Designing a minibinder against Zymomonas adenodoxin

The target was adenodoxin from Zymomonas: MSVTVLFIDQQQKKITCQAEKGDKLLDVIHKAGLPIEGTCEGALTCATCHVVIEADNFRQLEAASDIEEDMLDLAFDVEPTSRLACQVYLPDCQHFTVLFPTRFLKRADGSRPFFGKYLS

The starting minibinder was: SRLRELLEAFEKVVAEFRKINEEPPTPEEMNRFRSLLRRLVHRAWLLPPSQSRRLEEMIREFRRMAREARFPELREDIEYVIRELEKVLRSQ

Computed backbone of the complex, before any changes:
Amino acid sequence: MSVTVLFIDQQQKKITCQAEKGDKLLDVIHKAGLPIEGTCEGALTCATCHVVIEADNFRQLEAASDIEEDMLDLAFDVEPTSRLACQVYLPDCQHFTVLFPTRFLKRADGSRPFFGKYLS
Amino acid sequence: SRLRELLEAFEKVVAEFRKINEEPPTPEEMNRFRSLLRRLVHRAWLLPPSQSRRLEEMIREFRRMAREARFPELREDIEYVIRELEKVLRSQ
């Protein structure tokens, strides 16, 4: 089953690619040539594959494991629908939208909590 | 169930809030509280639309918690979560 995956980077550039239901999102990212490392290759010992999933697509995913949540606590700029791409498998959907994390710097003020580690 | 997981996450948030709402929270205490809040919001996004009334009740509890917060850091984080949960309701 074909899934159109839309990646939106920090500059709002859009990249689309075709994937299949059940594909691991990190593999799709790498096939698309996108600069997401995934250093631990899914071992859940790093957070370098941190992405933000569009809310409707997020609802279709299985809940993150406790181990994934522990690793997300170490990521910068975590959002309410953040996941680790190495743990995400494409659901039965026509469109799946992934945003690369944006950094909420200290200048975005303390009025918005950062979920995960604060810079200061 | 997804509802059960959300309610369990909420219980952890309430327990931690009561513990840290006594003295100005340390950075470590804030990090733990924010971790619990993030996990709650993740669970709220997974809640089926048929359970939206339970989410509305939880938002009211968060509003009470914000009023009881003795420190601005706690209040600001709770208010942010309320806005995120309201987004979840609107998306349903």

All structures and binding effects described here were predicted by computation, and none was measured.

Trial 1. R43V left the design a much weaker binder in prediction. Arg43, on the binder's second helix, had formed a salt bridge with the target's Glu69, and with valine there the complex could not be modelled reliably. A short, branched side chain probably could not replace arginine's reach or charge. The starting design remained the incumbent.

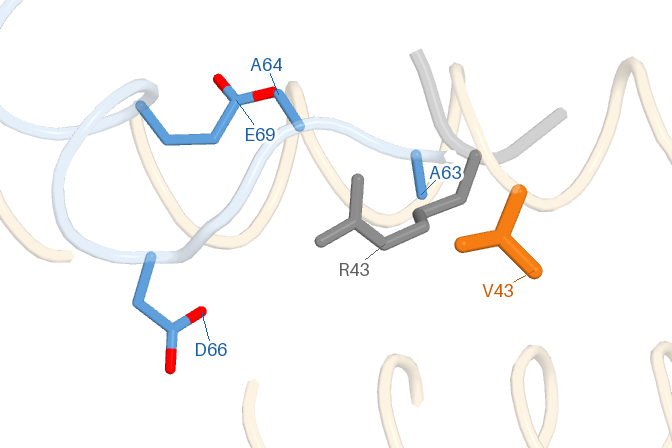
R43V near the target's Ala63, Asp66 and Glu69, with the old side chain gray, the new one orange and target residues blue. Dashes in these pictures mark polar contacts in a single prediction; the text follows the consensus of the predictions, so the two can differ.

Trial 2. When the binder carried R2E/H42F/E76D, its predicted affinity fell sharply, and no dependable complex emerged. Binder His42 had packed against the target's Phe58 and Pro80 and hydrogen-bonded to Glu69 and the Pro80 backbone. Phenylalanine has a ring but cannot make those bonds. That made H42F the likeliest cause, since binder Arg2 only grazed the target and Glu76 had no lasting contact.

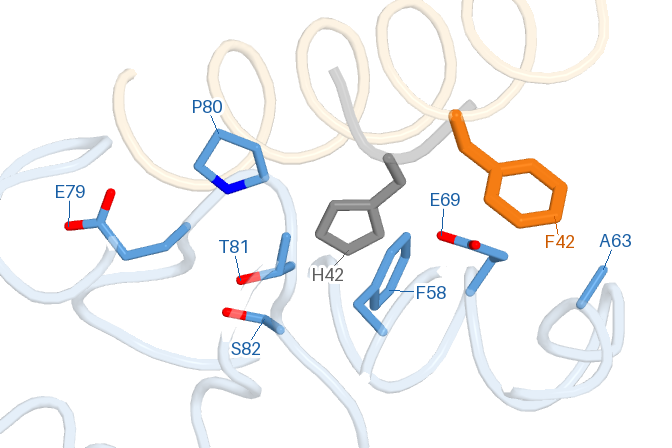
H42F among the target's Phe58, Glu69 and Pro80.

Trial 3. The H42I/W45I/L47E variant was predicted to bind far more weakly than the incumbent, and its placement was uncertain. Binder Trp45 had lain against the target's Ala55, Phe58, Arg59 and Thr81, a surface isoleucine is probably too small to cover. Position 42 also lost its polar side chain, while binder Leu47 had only brushed the target's Arg59. Their separate effects were unknown.

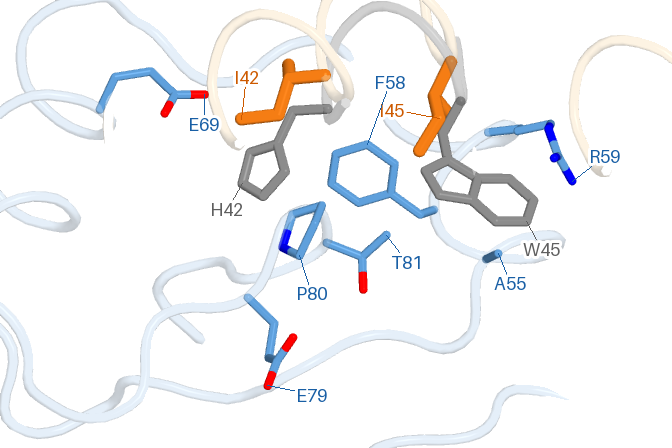
W45I and H42I beside the target's Ala55, Phe58, Arg59 and Pro80.

Trial 4. With L46Q in place, predicted binding was much stronger, and this variant became the incumbent. Leu46, on the second helix, had packed against the target's Phe58 and Ala63. Glutamine kept the Phe58 contact and hydrogen-bonded to the backbone of Phe58 and Leu61, while binder Arg2 gained bonds to the target's backbone at Arg59 and Leu61. The new bonds may have helped, as may exchanging a branched side chain for a longer, more flexible one.

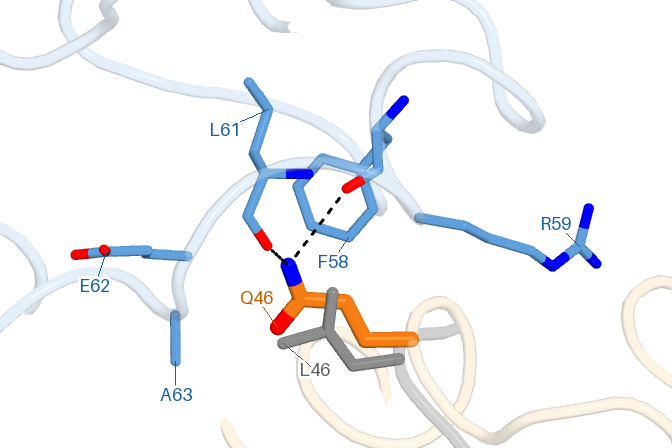
L46Q beside the target's Phe58, Leu61 and Ala63.

Trial 5. W45Y/Y80E/S91A greatly weakened predicted binding. Binder Tyr45 kept most of tryptophan's contacts but no longer packed against the target's Arg59, and Ala91 could not make serine's hydrogen bond to that same residue. Binder position 80 moved from the target's Arg112 and Phe115 to Phe114. A looser hold on Arg59 was a plausible cause, though no mutation was isolated.

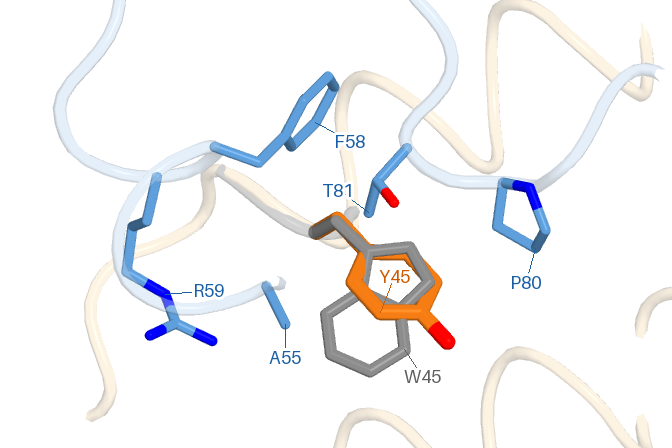
W45Y against the target's Ala55, Phe58, Arg59, Pro80 and Thr81.

Trial 6. L37E/H42E/E84R left the design a far weaker predicted binder, with no trustworthy bound structure. Binder Leu37 had rested on the target's Phe115, and His42 had hydrogen-bonded to the target's Glu69. The new glutamates would put one charge against an aromatic ring and another beside a like charge, and either could be costly. Binder Glu84 had made only marginal contact.

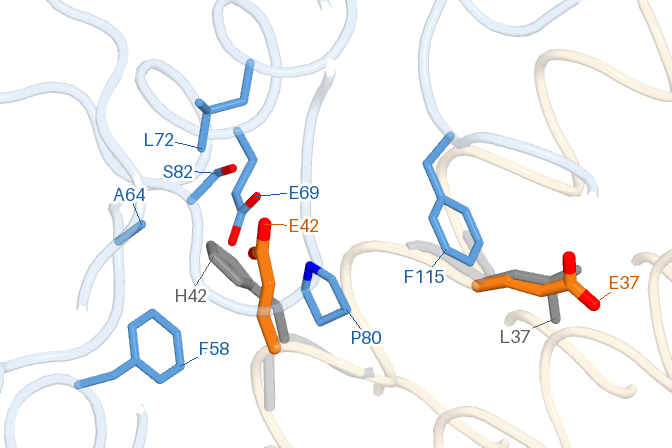
H42E and L37E, laid onto the earlier design's pose, with the target's Phe58, Glu69 and Phe115.

Trial 7. When the binder carried K19R/R54E/E84Q, its predicted affinity rose, and all three mutations entered the incumbent. On the fourth helix, Gln84 packed against the target's Pro80, which glutamate had hardly reached. A neutral amide may sit more easily against that nonpolar ring. However, binder Leu37 lost the target's Phe115, and positions 19 and 54 made no steady contact, so the interface only partly explained the gain.

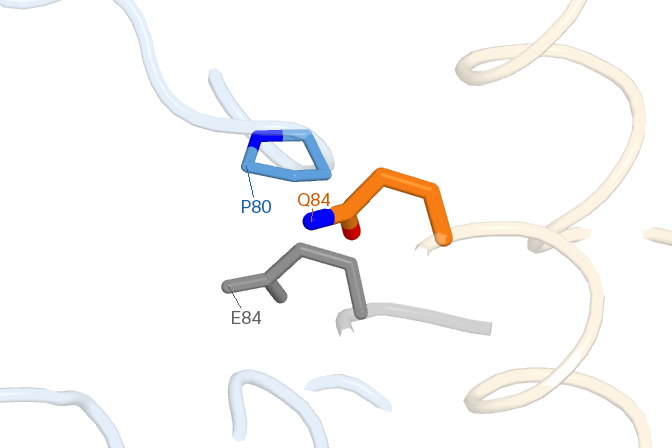
E84Q next to the target's Pro80.

Trial 8. The L74I variant was predicted to bind about as strongly as the incumbent and was not kept. Neither side chain at this fourth-helix position made lasting contact with the target, and the two are alike in size and hydrophobicity.

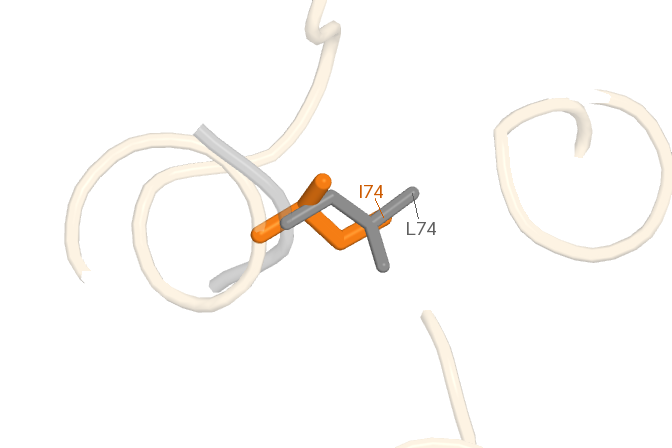
L74I, with no target residue close enough to be drawn.

Trial 9. With R38Q/R39F/R90K in place, predicted binding was far weaker, and the binder could not be placed reliably. Binder Arg38 had formed salt bridges with the target's Glu69 and Asp73, and Arg39 with Asp70 and Asp73. Removing both positive charges from this acidic helix probably mattered more than the conservative change at binder position 90, which had no steady contact.

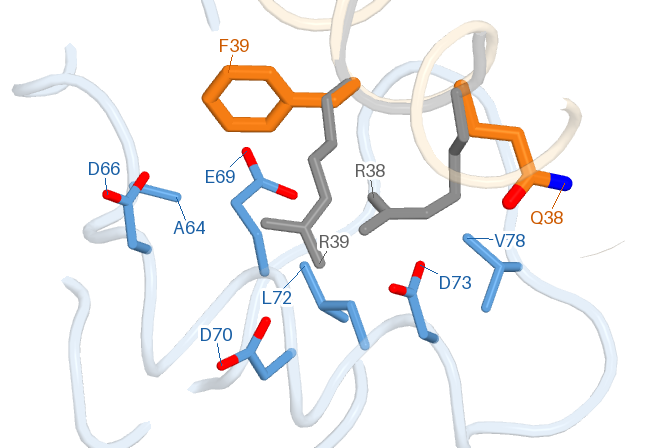
R38Q and R39F, laid onto the earlier design's pose, facing the target's Glu69, Asp70 and Asp73.

Trial 10. E23R/H42R/S52R weakened predicted binding. Binder positions 23 and 52 stayed clear of the target. Arg42 made a salt bridge with the target's Glu69, but binder Arg38 lost its own salt bridge and backbone hydrogen bond to that residue, along with its packing on Leu72. The new arginine seemed to compete with the existing one for the same partner.

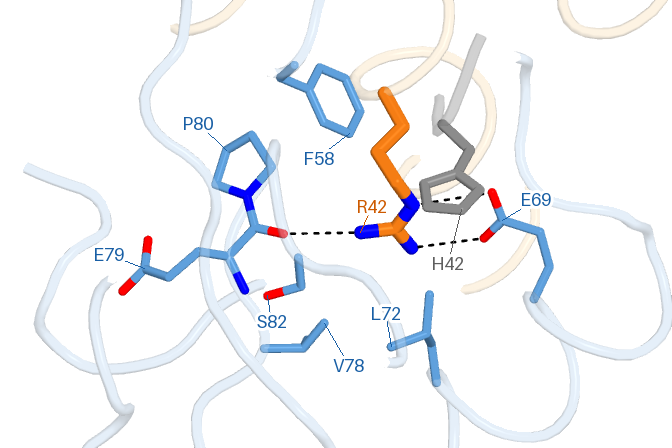
H42R among the target's Phe58, Glu69, Glu79 and Pro80.

Trial 11. V41F/R43K/R90M left the design a much weaker binder in prediction. Binder Val41 had touched the target's Pro80, whereas phenylalanine also reached Phe58 and Thr81, and the binder shifted on the target. Lys43 lost arginine's links to the target's Glu69 and Ala64 backbone, and position 90 still made no steady contact. The bulky ring may have displaced the helix, or lysine may have failed to anchor it.

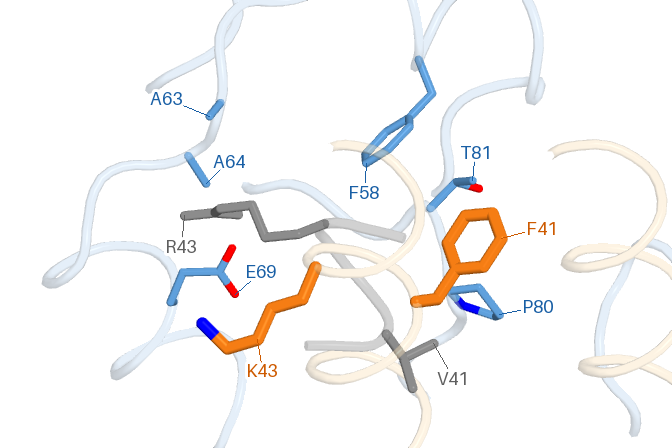
V41F and R43K with the target's Phe58, Ala64, Glu69, Pro80 and Thr81.

Trial 12. When the binder carried Q46M, its predicted affinity held steady, and the incumbent kept glutamine. Methionine gave up the hydrogen bonds to the target's backbone and packed against Phe58 and Ala63. Those bonds were therefore apparently dispensable. Leucine had touched the same two residues, so the advantage of glutamine and methionine may lie in their long, flexible shape.

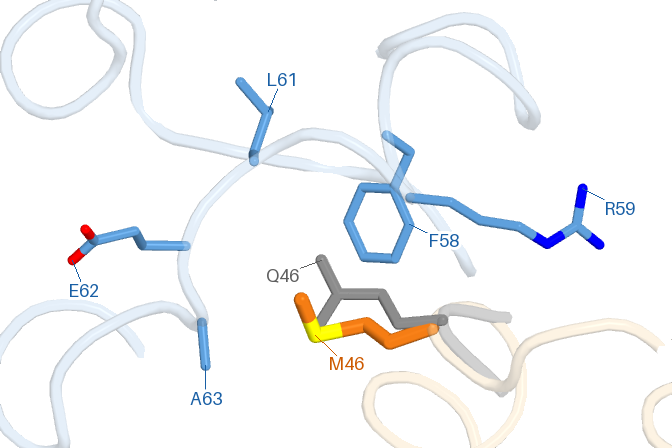
Q46M beside the target's Phe58, Leu61 and Ala63.

Trial 13. The H42S/Q51N/Y80E variant was predicted to bind more strongly and became the incumbent. Binder Ser42 kept the target's Phe58, gave up Glu69 and hydrogen-bonded to the backbone of Pro80 instead of Ser82. Binder Glu80 packed against the target's Phe114, where tyrosine had by then only grazed Pro80, and position 51 made no steady contact. A small polar residue at 42 may let the helix settle more comfortably, but the credit could not be divided. Y80E had also appeared in trial 5, so it did not guarantee a gain.

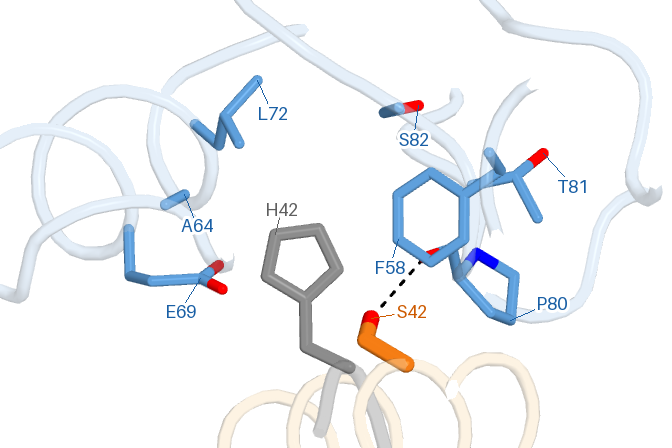
H42S among the target's Phe58, Glu69, Pro80 and Ser82.

Trial 14. With R39K in place, predicted binding was weaker. Lysine kept the salt bridges to the target's Asp70 and Asp73 and the packing on Glu69, although binder Arg38 lost the target's Phe115. The contacts explained little, but arginine's broad guanidinium group may span two carboxylates better than a single amine does.

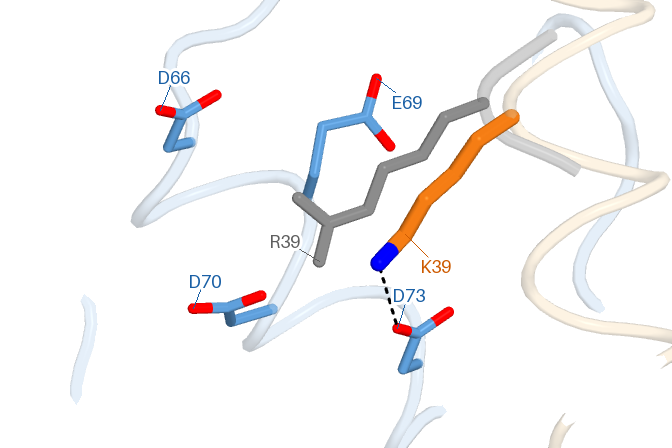
R39K facing the target's Glu69, Asp70 and Asp73.

Trial 15. E56R left predicted binding essentially unchanged and was not carried forward. This third-helix position had no steady target contact before or after, which probably explained why it tolerated a charge reversal.

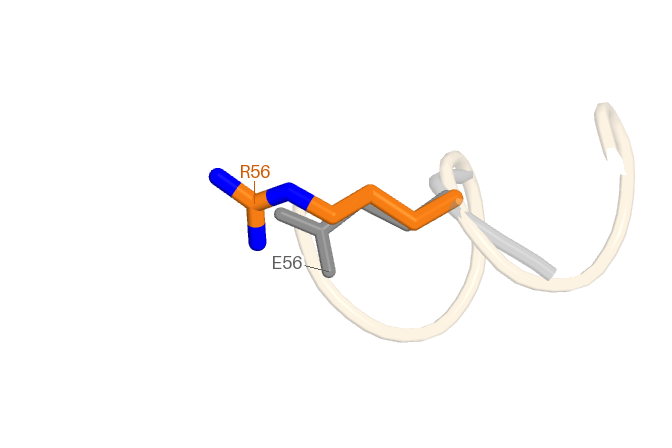
E56R, with no target residue near enough to be shown.

Trial 16. S42T/Q84V/S91T left the design a far weaker predicted binder. Both threonines kept the serines' contacts, with the target's Phe58 and Pro80 at position 42 and with Arg59 at position 91. Binder Val84 lost glutamine's slight contacts, and Arg43 left the target's Ala63. These changes seemed small for so large a drop. All three new residues are beta-branched, which may have strained their helices.

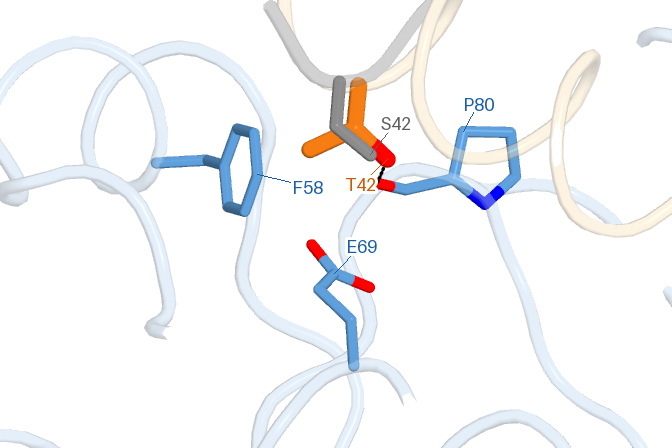
S42T near the target's Phe58, Glu69 and Pro80.

Trial 17. When the binder carried R39H/Q46V/E80L, its predicted affinity fell steeply. Binder His39 lost the salt bridges to the target's Asp70 and Asp73. Val46 touched only Phe58, with neither glutamine's hydrogen bonds nor methionine's reach to Ala63. Binder Leu80 kept the contact with the target's Phe114, so the first two mutations were the likelier causes.

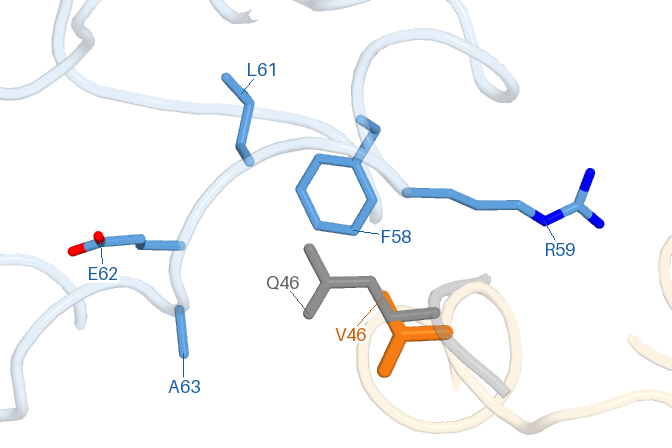
Q46V beside the target's Phe58, Leu61 and Ala63.

Trial 18. The R2M/S42L/E76Q variant was predicted to bind much more weakly than the incumbent and gave no reliable complex. Leucine could not make binder Ser42's hydrogen bond to the target's Pro80 backbone. Binder Glu76 had by now formed a salt bridge with the target's Arg112, which neutral glutamine could not keep, while Arg2 had been peripheral. Either loss could have contributed.

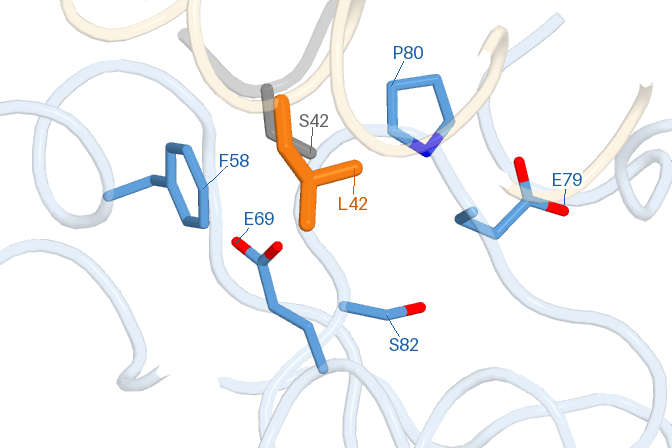
S42L among the target's Phe58, Glu69 and Pro80.

The best design was the incumbent from trial 13, carrying K19R/H42S/L46Q/Q51N/R54E/Y80E/E84Q. It was predicted to bind far more strongly than the starting design, with a confidently modelled interface.

Its sequence was: SRLRELLEAFEKVVAEFRRINEEPPTPEEMNRFRSLLRRLVSRAWQLPPSNSRELEEMIREFRRMAREARFPELREDIEEVIRQLEKVLRSQ

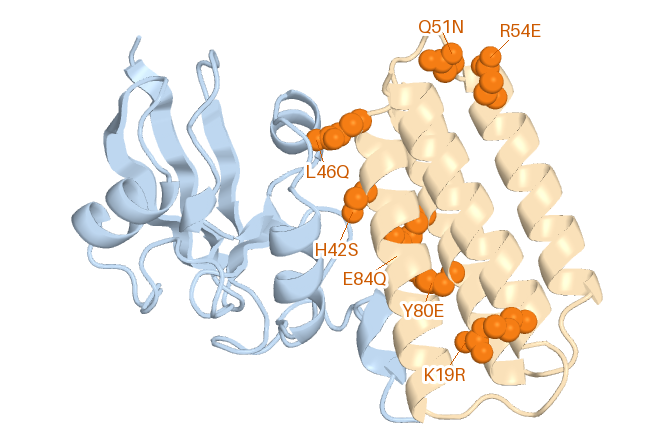
The final complex, with the target pale blue, the binder pale orange and the side chains that differ from the start as orange spheres.

The predictions favor a binder whose second helix carries most of the interface. Arginines at 38 and 39 meet the target's acidic Glu69, Asp70 and Asp73, supported by Ser35, and even lysine fell short at 39. Arginine is also preferred at 43, although it finally packed on the target's Ala63 rather than pairing with Glu69. Around the target's Phe58, Arg59 and Pro80, the models favor tryptophan at 45, a long, flexible glutamine or methionine at 46, a compact valine at 41 and a small polar serine at 42, with histidine also workable there. At the edges, binder Ser91 bonds to the target's Arg59, Glu76 pairs with Arg112, and Leu37, Glu80 and Val81 rest on Phe114.

The predictions disfavor removing the positive charges that face the acidic helix, shrinking Trp45, enlarging Val41, or placing a hydrophobic, charged or beta-branched residue at 42. Those warnings rest mostly on combined mutations, so the single changes at 39, 43 and 46 offer the firmest guidance.